# Side-chain swaps in a nanobody against a Pseudomonas TonB family protein

The target was the TonB family protein of a Pseudomonas ferric siderophore uptake system, possibly a single domain of it: MRRSWEGRVILRIKVLPNGRAGAVEVTKSSGKPVLDEAAVEAVRNWKFIPAKRGDTPIEGFATQTIDFKLPE

The starting nanobody, numbered sequentially rather than by an antibody scheme, was: QVQLVESGGGVVQPGRSLRLSCAASGFISGVRKIGWYRQAPGKQRELVASIRIASGTINYADSVKGRFTISRDNSKNTMYLQMNSLKPEDTAVYYCAKVIRYRDLEVFYWGQGTQVTVSS

Predicted starting complex, target first:
């Protein structure tokens, strides 16, 4: 149902070896720049599980879907 | 590599049990609610179980009440869903979620999902 969601943002995130986000790309915009910006800013505060080669953390990418919804 | 990672799904017979896990790290402050949602083919994603962070209040969908138990282990930053007495209608992709308030909206951060199939 359309009323369940106000927007969806899909991000592609470069995940650094220390688990922080590097470059963040909006691969699918919500159509609302303020929501897209909120999504990007939020993932910069996350700590990701980095990719590994053996036991060594390396740079990689993650995809994150974020939905904005009216409270019920 | 996804920052909310569900595991524990599989194919089981009716009446059996499964335990789902959702591992997470590096969450920001302001998470209001965590939970499990599911989406069956051709249906909308629906709430299964949630925990309000501040109060600890747990909510279950009527269809799973008494059969499913949500819990968390703060020391491991992990959320669980114990699913007992599984029925074919529980077949779905199960997603864990963290929910934040943004203005008058809820913001859902989803995992990639884990498939649960219940068939005889």
């Amino acid at each position: 149902m359309r009323r369940s969601w106000e927007g969806r943002v899909i991000l592609r995130i470069k995940v650094l070896p220390n688990g922080r986000a590097g470059a963040v790309e909006v691969t699918k915009s919500s159509g609302k720049p303020v929501l897209d910006e909120a999504a990007v800013e939020a993932v910069r505060n996350w700590k990701f599980i980095p990719a590994k080669r053996g036991d060594t953390p390396i740079e990689g990418f993650a995809t994150q879907t974020i939905d904005f919804k009216l409270p019920e | 590599q996804v920052q909310l990672v569900e595991s524990g799904g599989g194919v089981v017979q009716p009446g059996r049990s499964l335990r789902l896990s959702c591992a997470a790290s590096g969450f920001i402050s302001g998470v209001r609610k965590i939970g499990w949602y599911r989406q069956a083919p051709g249906k909308q994603r629906e709430l299964v179980a949630s925990i309000r962070i501040a109060s600890g209040t747990i909510n279950y969908a009527d269809s799973v009440k008494g059969r499913f138990t949500i819990s968390r282990d703060n020391s491991k930053n992990t959320m669980y869903l114990q699913m007992n007495s599984l029925k074919p209608e529980d077949t779905a992709v199960y997603y864990c979620a963290k929910v934040i308030r943004y203005r008058d909206l809820e913001v859902f951060y989803w995992g990639q999902g884990t498939q649960v199939t219940v068939s005889s």

All structures and binding outcomes here were computed, and none was backed by an experiment.

## L105E + E106Q

It seemed from the prediction that L105E + E106Q left affinity for the target far lower than that of the starting nanobody, which remained the reference. In the binder's CDR3, Leu105 had rested against target Phe68, Lys69 and Leu70, while Glu106 had touched target Pro71 and shared a backbone hydrogen bond with Lys69. The variant could not be placed reliably on the target. Putting a charge into a nonpolar contact was a plausible cause, though the paired swaps could not be judged separately.

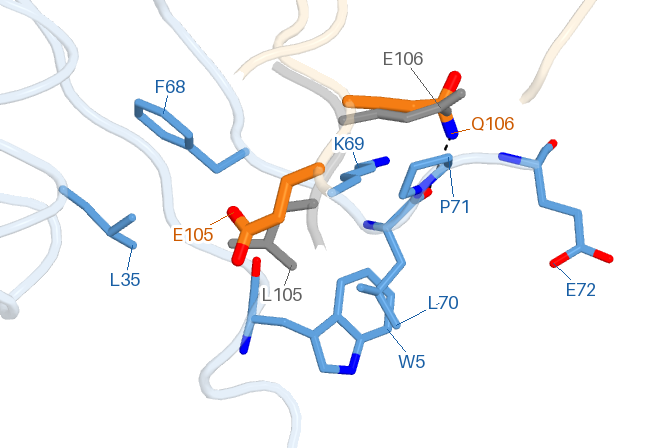
The L105E + E106Q swaps near target Phe68, Lys69, Leu70 and Pro71, with old side chains gray, new ones orange and target residues blue. These views use one predicted model apiece and draw its polar contacts as dashes; the text counts only contacts that most of the models share.

## I28F + F108D

I28F + F108D in the binder was expected to lower affinity sharply. Ile28 in CDR1 had leaned on target Trp46. Phe108 in CDR3 had lain against target Trp5, Asp67 and Lys69, with its backbone hydrogen-bonded to that of Asp67. No dependable binding arrangement emerged after the swaps. The new aspartate may have been repelled by target Asp67, but the bulkier residue in CDR1 could also have contributed.

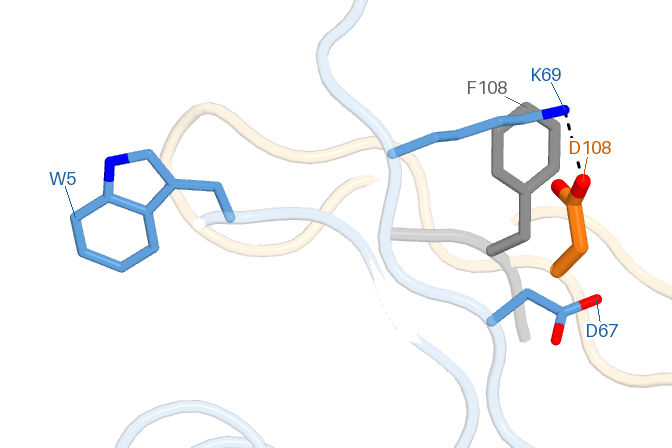
The F108D swap beside target Trp5, Asp67 and Lys69.

## L105D

Once L105D was introduced, the nanobody became a much weaker binder in the prediction. Its position on the target was uncertain, so the aspartate's contacts could not be read. This single swap suggested that a short, charged side chain was a poor substitute for leucine against target Phe68 and Leu70, even with the positive Lys69 nearby.

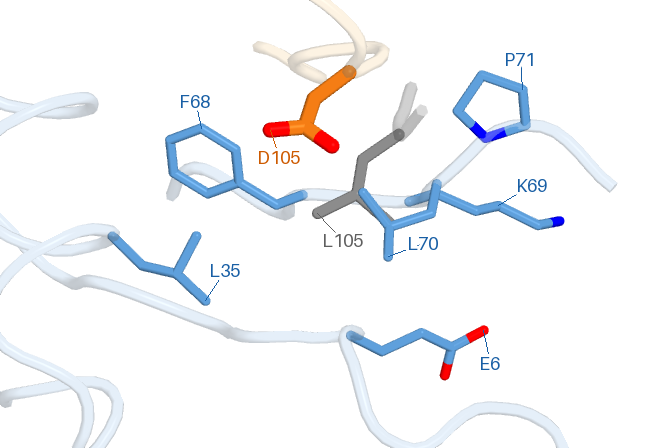
The L105D swap with target Leu35, Phe68, Lys69 and Leu70.

## R101V

R101V appeared to leave predicted affinity about where it was, and the reference stayed unchanged. Arg101 in CDR3 had only grazed target Pro71, and valine made no lasting contact. Binder Glu106 picked up packing against target Lys69 without evident benefit. The arginine therefore probably contributed little to the interface.

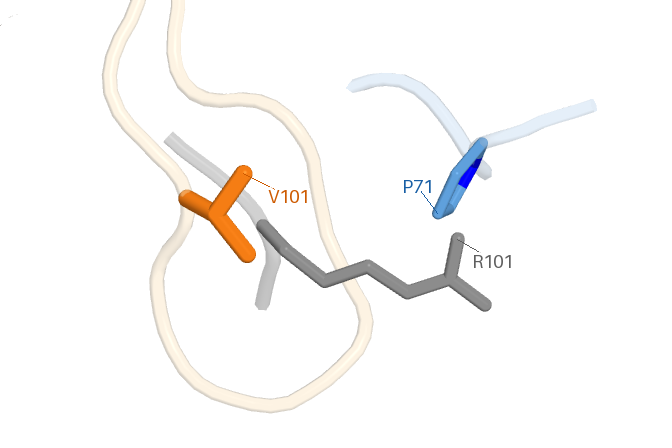
The R101V swap near target Pro71.

## F108R

F108R was expected to reduce the binder's affinity greatly. Phenylalanine had fitted against target Trp5, Asp67 and Lys69, whereas arginine yielded no trustworthy complex. Although arginine can pair with an aspartate, its flexible, charged side chain apparently could not stand in for a flat ring here.

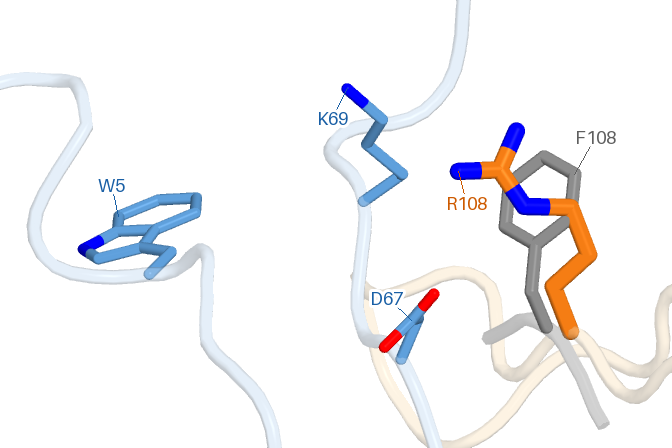
The F108R swap among target Trp5, Asp67 and Lys69.

## Y102H

With Y102H in place, the nanobody was modelled as neither a tighter nor a weaker binder, and the swap was not kept. Tyr102 in CDR3 had contacted target Phe68 and the helix residue Ala38. Histidine retained only Ala38, while binder Ser25 gained a contact with target Ile49. A smaller aromatic ring seemed adequate at this position.

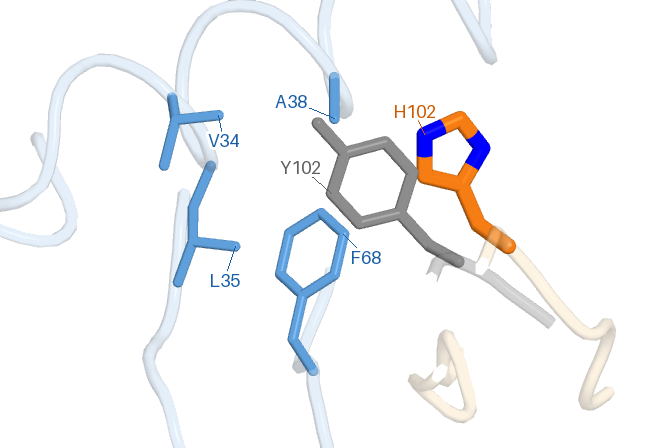
The Y102H swap facing target Val34, Leu35, Ala38 and Phe68.

## Y102A

The prediction suggested that Y102A left affinity lower. Tyrosine's contacts with target Ala38 and Phe68 gave way to a complex too uncertain to interpret. Since histidine had been tolerated, alanine's lone methyl group was probably too small to reach this surface.

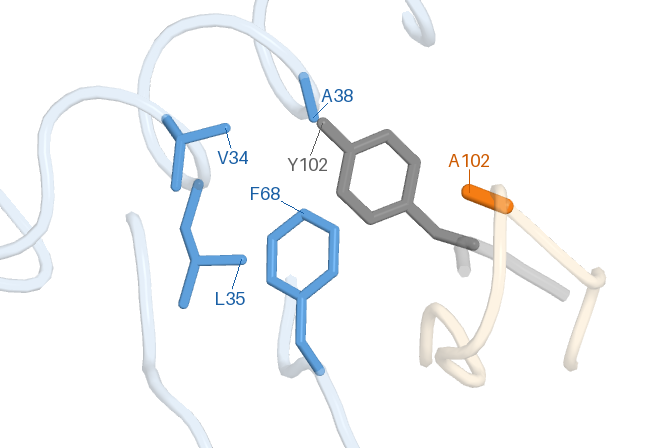
The Y102A swap opposite target Val34, Leu35, Ala38 and Phe68.

## I34M + L105W

I34M + L105W in the binder was expected to raise affinity, and this variant became the reference. Binder position 34, in CDR1, had no consistent target contact with either side chain. Binder Trp105 kept leucine's contacts with target Phe68 and Leu70, gave up Lys69 and reached Leu35 on the target's helix. A broad ring covering more nonpolar surface was the likelier explanation, but an indirect effect of the methionine could not be excluded.

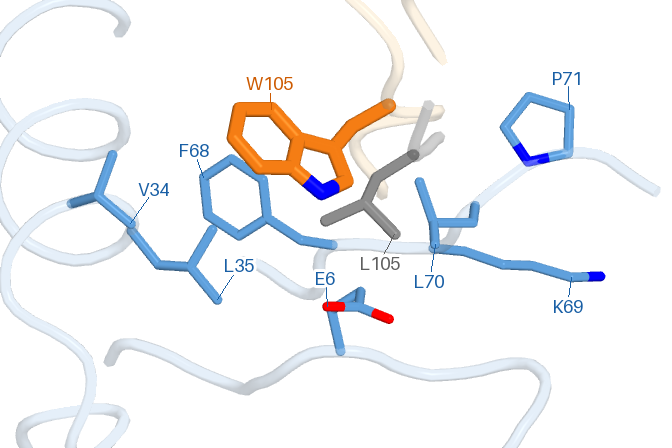
The L105W swap against target Leu35, Phe68, Lys69 and Leu70.

## R103K

Once R103K was added to the new reference, computed binding was essentially unchanged, so the swap was set aside. Neither arginine nor lysine at this CDR3 position engaged the target steadily, which was consistent with the neutral result.

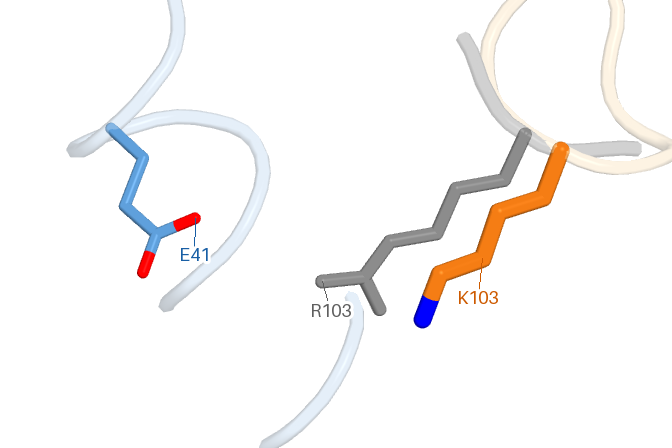
The R103K swap with target Glu41.

## I28V

I28V seemed to leave modelled affinity much as it was, and the reference kept isoleucine. Both side chains rested on target Trp46. Valine is one carbon smaller but similarly branched and nonpolar, which apparently sufficed for this CDR1 contact.

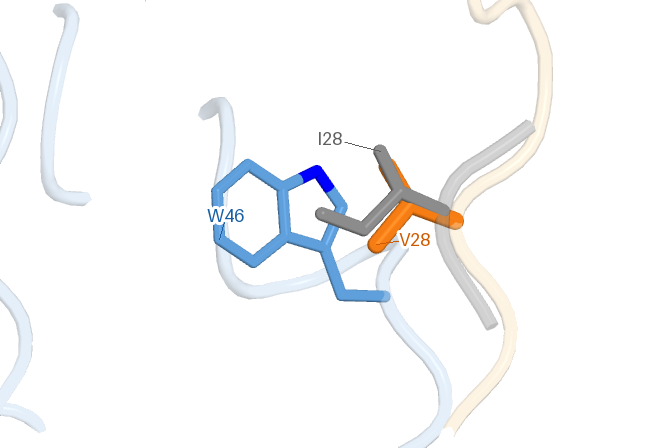
The I28V swap next to target Trp46.

## F108L

F108L was predicted to cost the binder much of its affinity. In place of phenylalanine's contacts with target Trp5, Asp67 and Lys69, there was no credible docked structure. Because leucine is uncharged, charge alone could not account for the losses at this position. The ring's flat shape probably mattered as well.

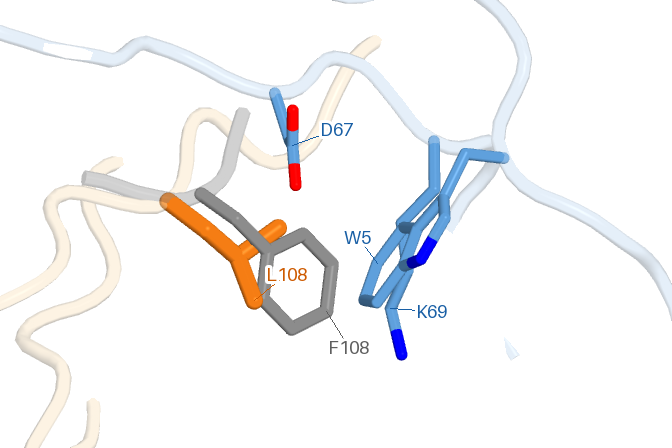
The F108L swap near target Trp5, Asp67 and Lys69.

## Y102W

Once Y102W was introduced, the nanobody became a tighter binder in the prediction, and the swap joined I34M + L105W in the reference. In the preceding reference, binder Tyr102 had touched target Ala38 and hydrogen-bonded to Glu41. Tryptophan dropped that bond but spanned target Ala38 and Phe68, and binder Trp105 gained a contact with target Lys69. Wider nonpolar coverage between helix and strand seemed to outweigh the polar interaction.

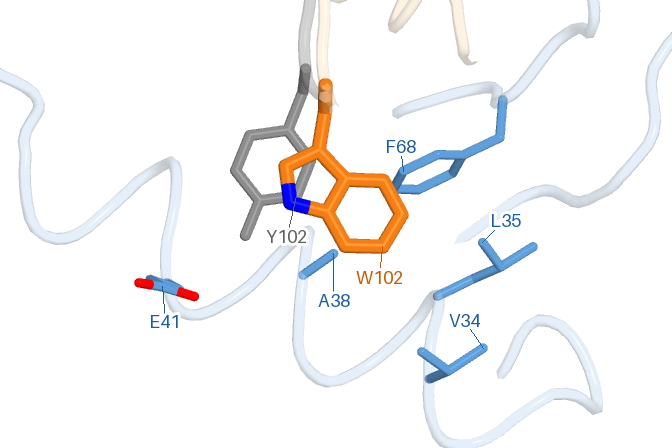
The Y102W swap with target Leu35, Ala38, Glu41 and Phe68.

## G26W + R103D

It appeared that G26W + R103D left computed affinity lower, and neither swap was retained. Gly26 in CDR1 had only brushed target Trp46, Lys47, Phe48 and Ile49. Tryptophan pressed against the first three, but binder Phe27 lost its backbone hydrogen bond to target Lys47. Binder Arg103 had been marginally in touch with target Val34, while aspartate made no stable contact. The bulky ring may have displaced the CDR1 backbone, although the charge reversal could also have been responsible.

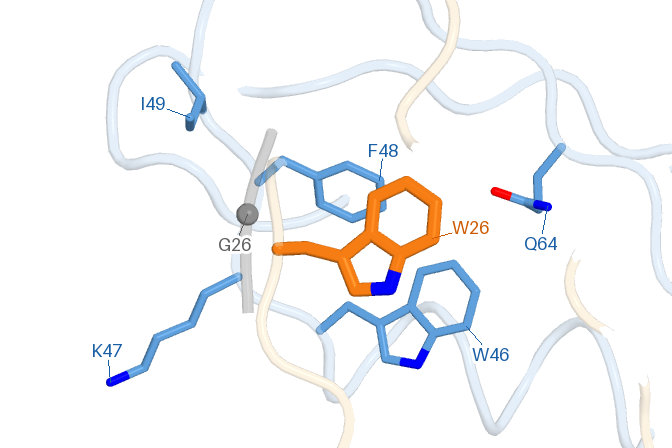
The G26W swap beside target Trp46, Lys47, Phe48 and Ile49.

## F108V

F108V in the binder was expected to lower affinity, so phenylalanine stayed. Valine preserved the backbone hydrogen bond with target Asp67 but lost the ring's contacts with Trp5 and Lys69. Binder Glu106 also parted from target Pro71. Backbone pairing apparently did not make up for the missing aromatic surface.

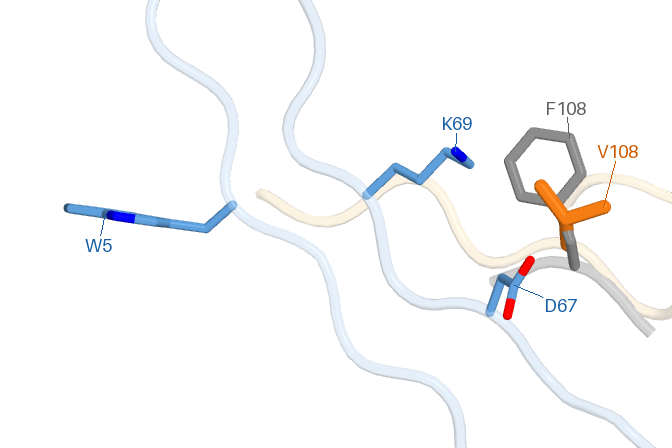
The F108V swap alongside target Trp5, Asp67 and Lys69.

## G26V

With G26V introduced, the nanobody was predicted to bind more tightly, and the swap entered the reference. Where glycine had scarcely met the target, valine settled against target Trp46 and Phe48. Binder Phe27 kept its backbone bond to target Lys47. Elsewhere, the binder's framework Gln3 shifted from target Trp46 to Phe48, and its Glu106 lost contact with target Pro71. A compact nonpolar group probably filled the space without disturbing the neighbouring backbone.

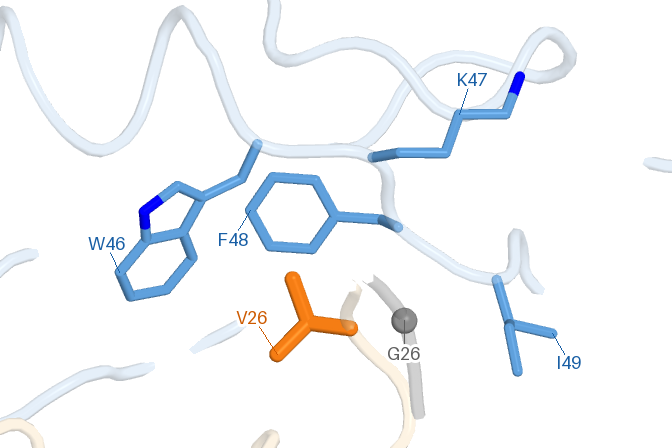
The G26V swap near target Trp46, Lys47, Phe48 and Ile49.

## I28F + F108D on the updated reference

The modelling indicated that I28F + F108D again left affinity far lower, and the reference stood. Binder Ile28 had contacted target Trp46, while binder Phe108 had touched target Lys69 and paired with the backbone of Asp67. The variant found no convincing position on the target. Gains elsewhere evidently could not offset this pair. The other losses at binder position 108 pointed toward F108D, though neither swap was tested alone.

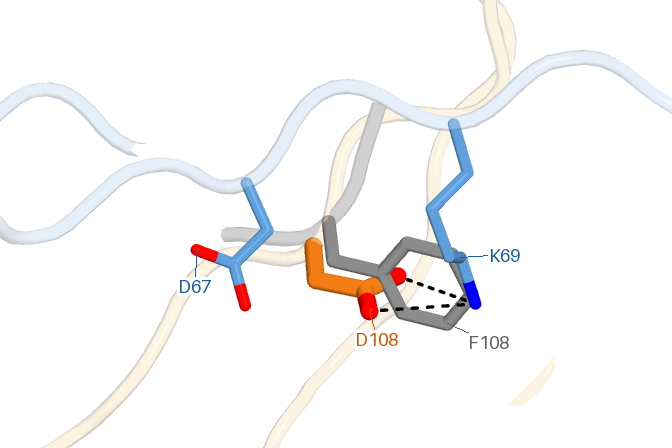
The F108D swap with target Asp67 and Lys69.

## The resulting design

The best variant carried G26V + I34M + Y102W + L105W. It had a confidently modelled interface and was predicted to bind far better than the starting nanobody.

Its sequence was: QVQLVESGGGVVQPGRSLRLSCAASVFISGVRKMGWYRQAPGKQRELVASIRIASGTINYADSVKGRFTISRDNSKNTMYLQMNSLKPEDTAVYYCAKVIRWRDWEVFYWGQGTQVTVSS

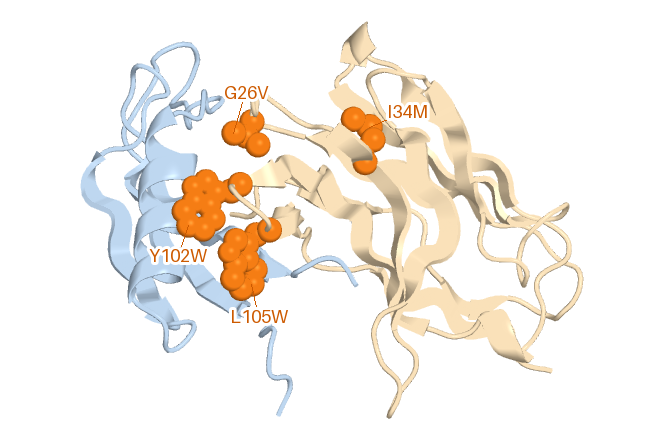
The whole final complex, with the target pale blue, the binder pale orange and the side chains changed from the start as orange spheres.

## What this target wanted from a binder

The predictions favored a binder whose Glu106, Phe108 and framework Trp110 paired backbone to backbone with Lys69, Asp67 and Thr65 of a target strand. Between them, binder Val107 lay on target Phe68, and binder Tyr109 on target Trp46 and Ile66. Phenylalanine was preferred at binder position 108 over every replacement tried. Large aromatic rings at binder positions 102 and 105 suited the target's Leu35, Ala38, Phe68 and Leu70 patch, although L105W was only introduced together with I34M.

In CDR1, the predictions favored modest nonpolar side chains: valine at 26 against target Trp46 and Phe48, and isoleucine or valine at 28 against Trp46. Backbone bonds from binder Ser25 and Phe27 to target Ile49 and Lys47 accompanied this packing. Binder positions 101 and 103 tolerated valine and lysine, respectively.

The binder changes to avoid, by these predictions, were an acidic residue at 105, a tiny side chain at 102, loss of the ring at 108, and tryptophan at 26 combined with aspartate at 103.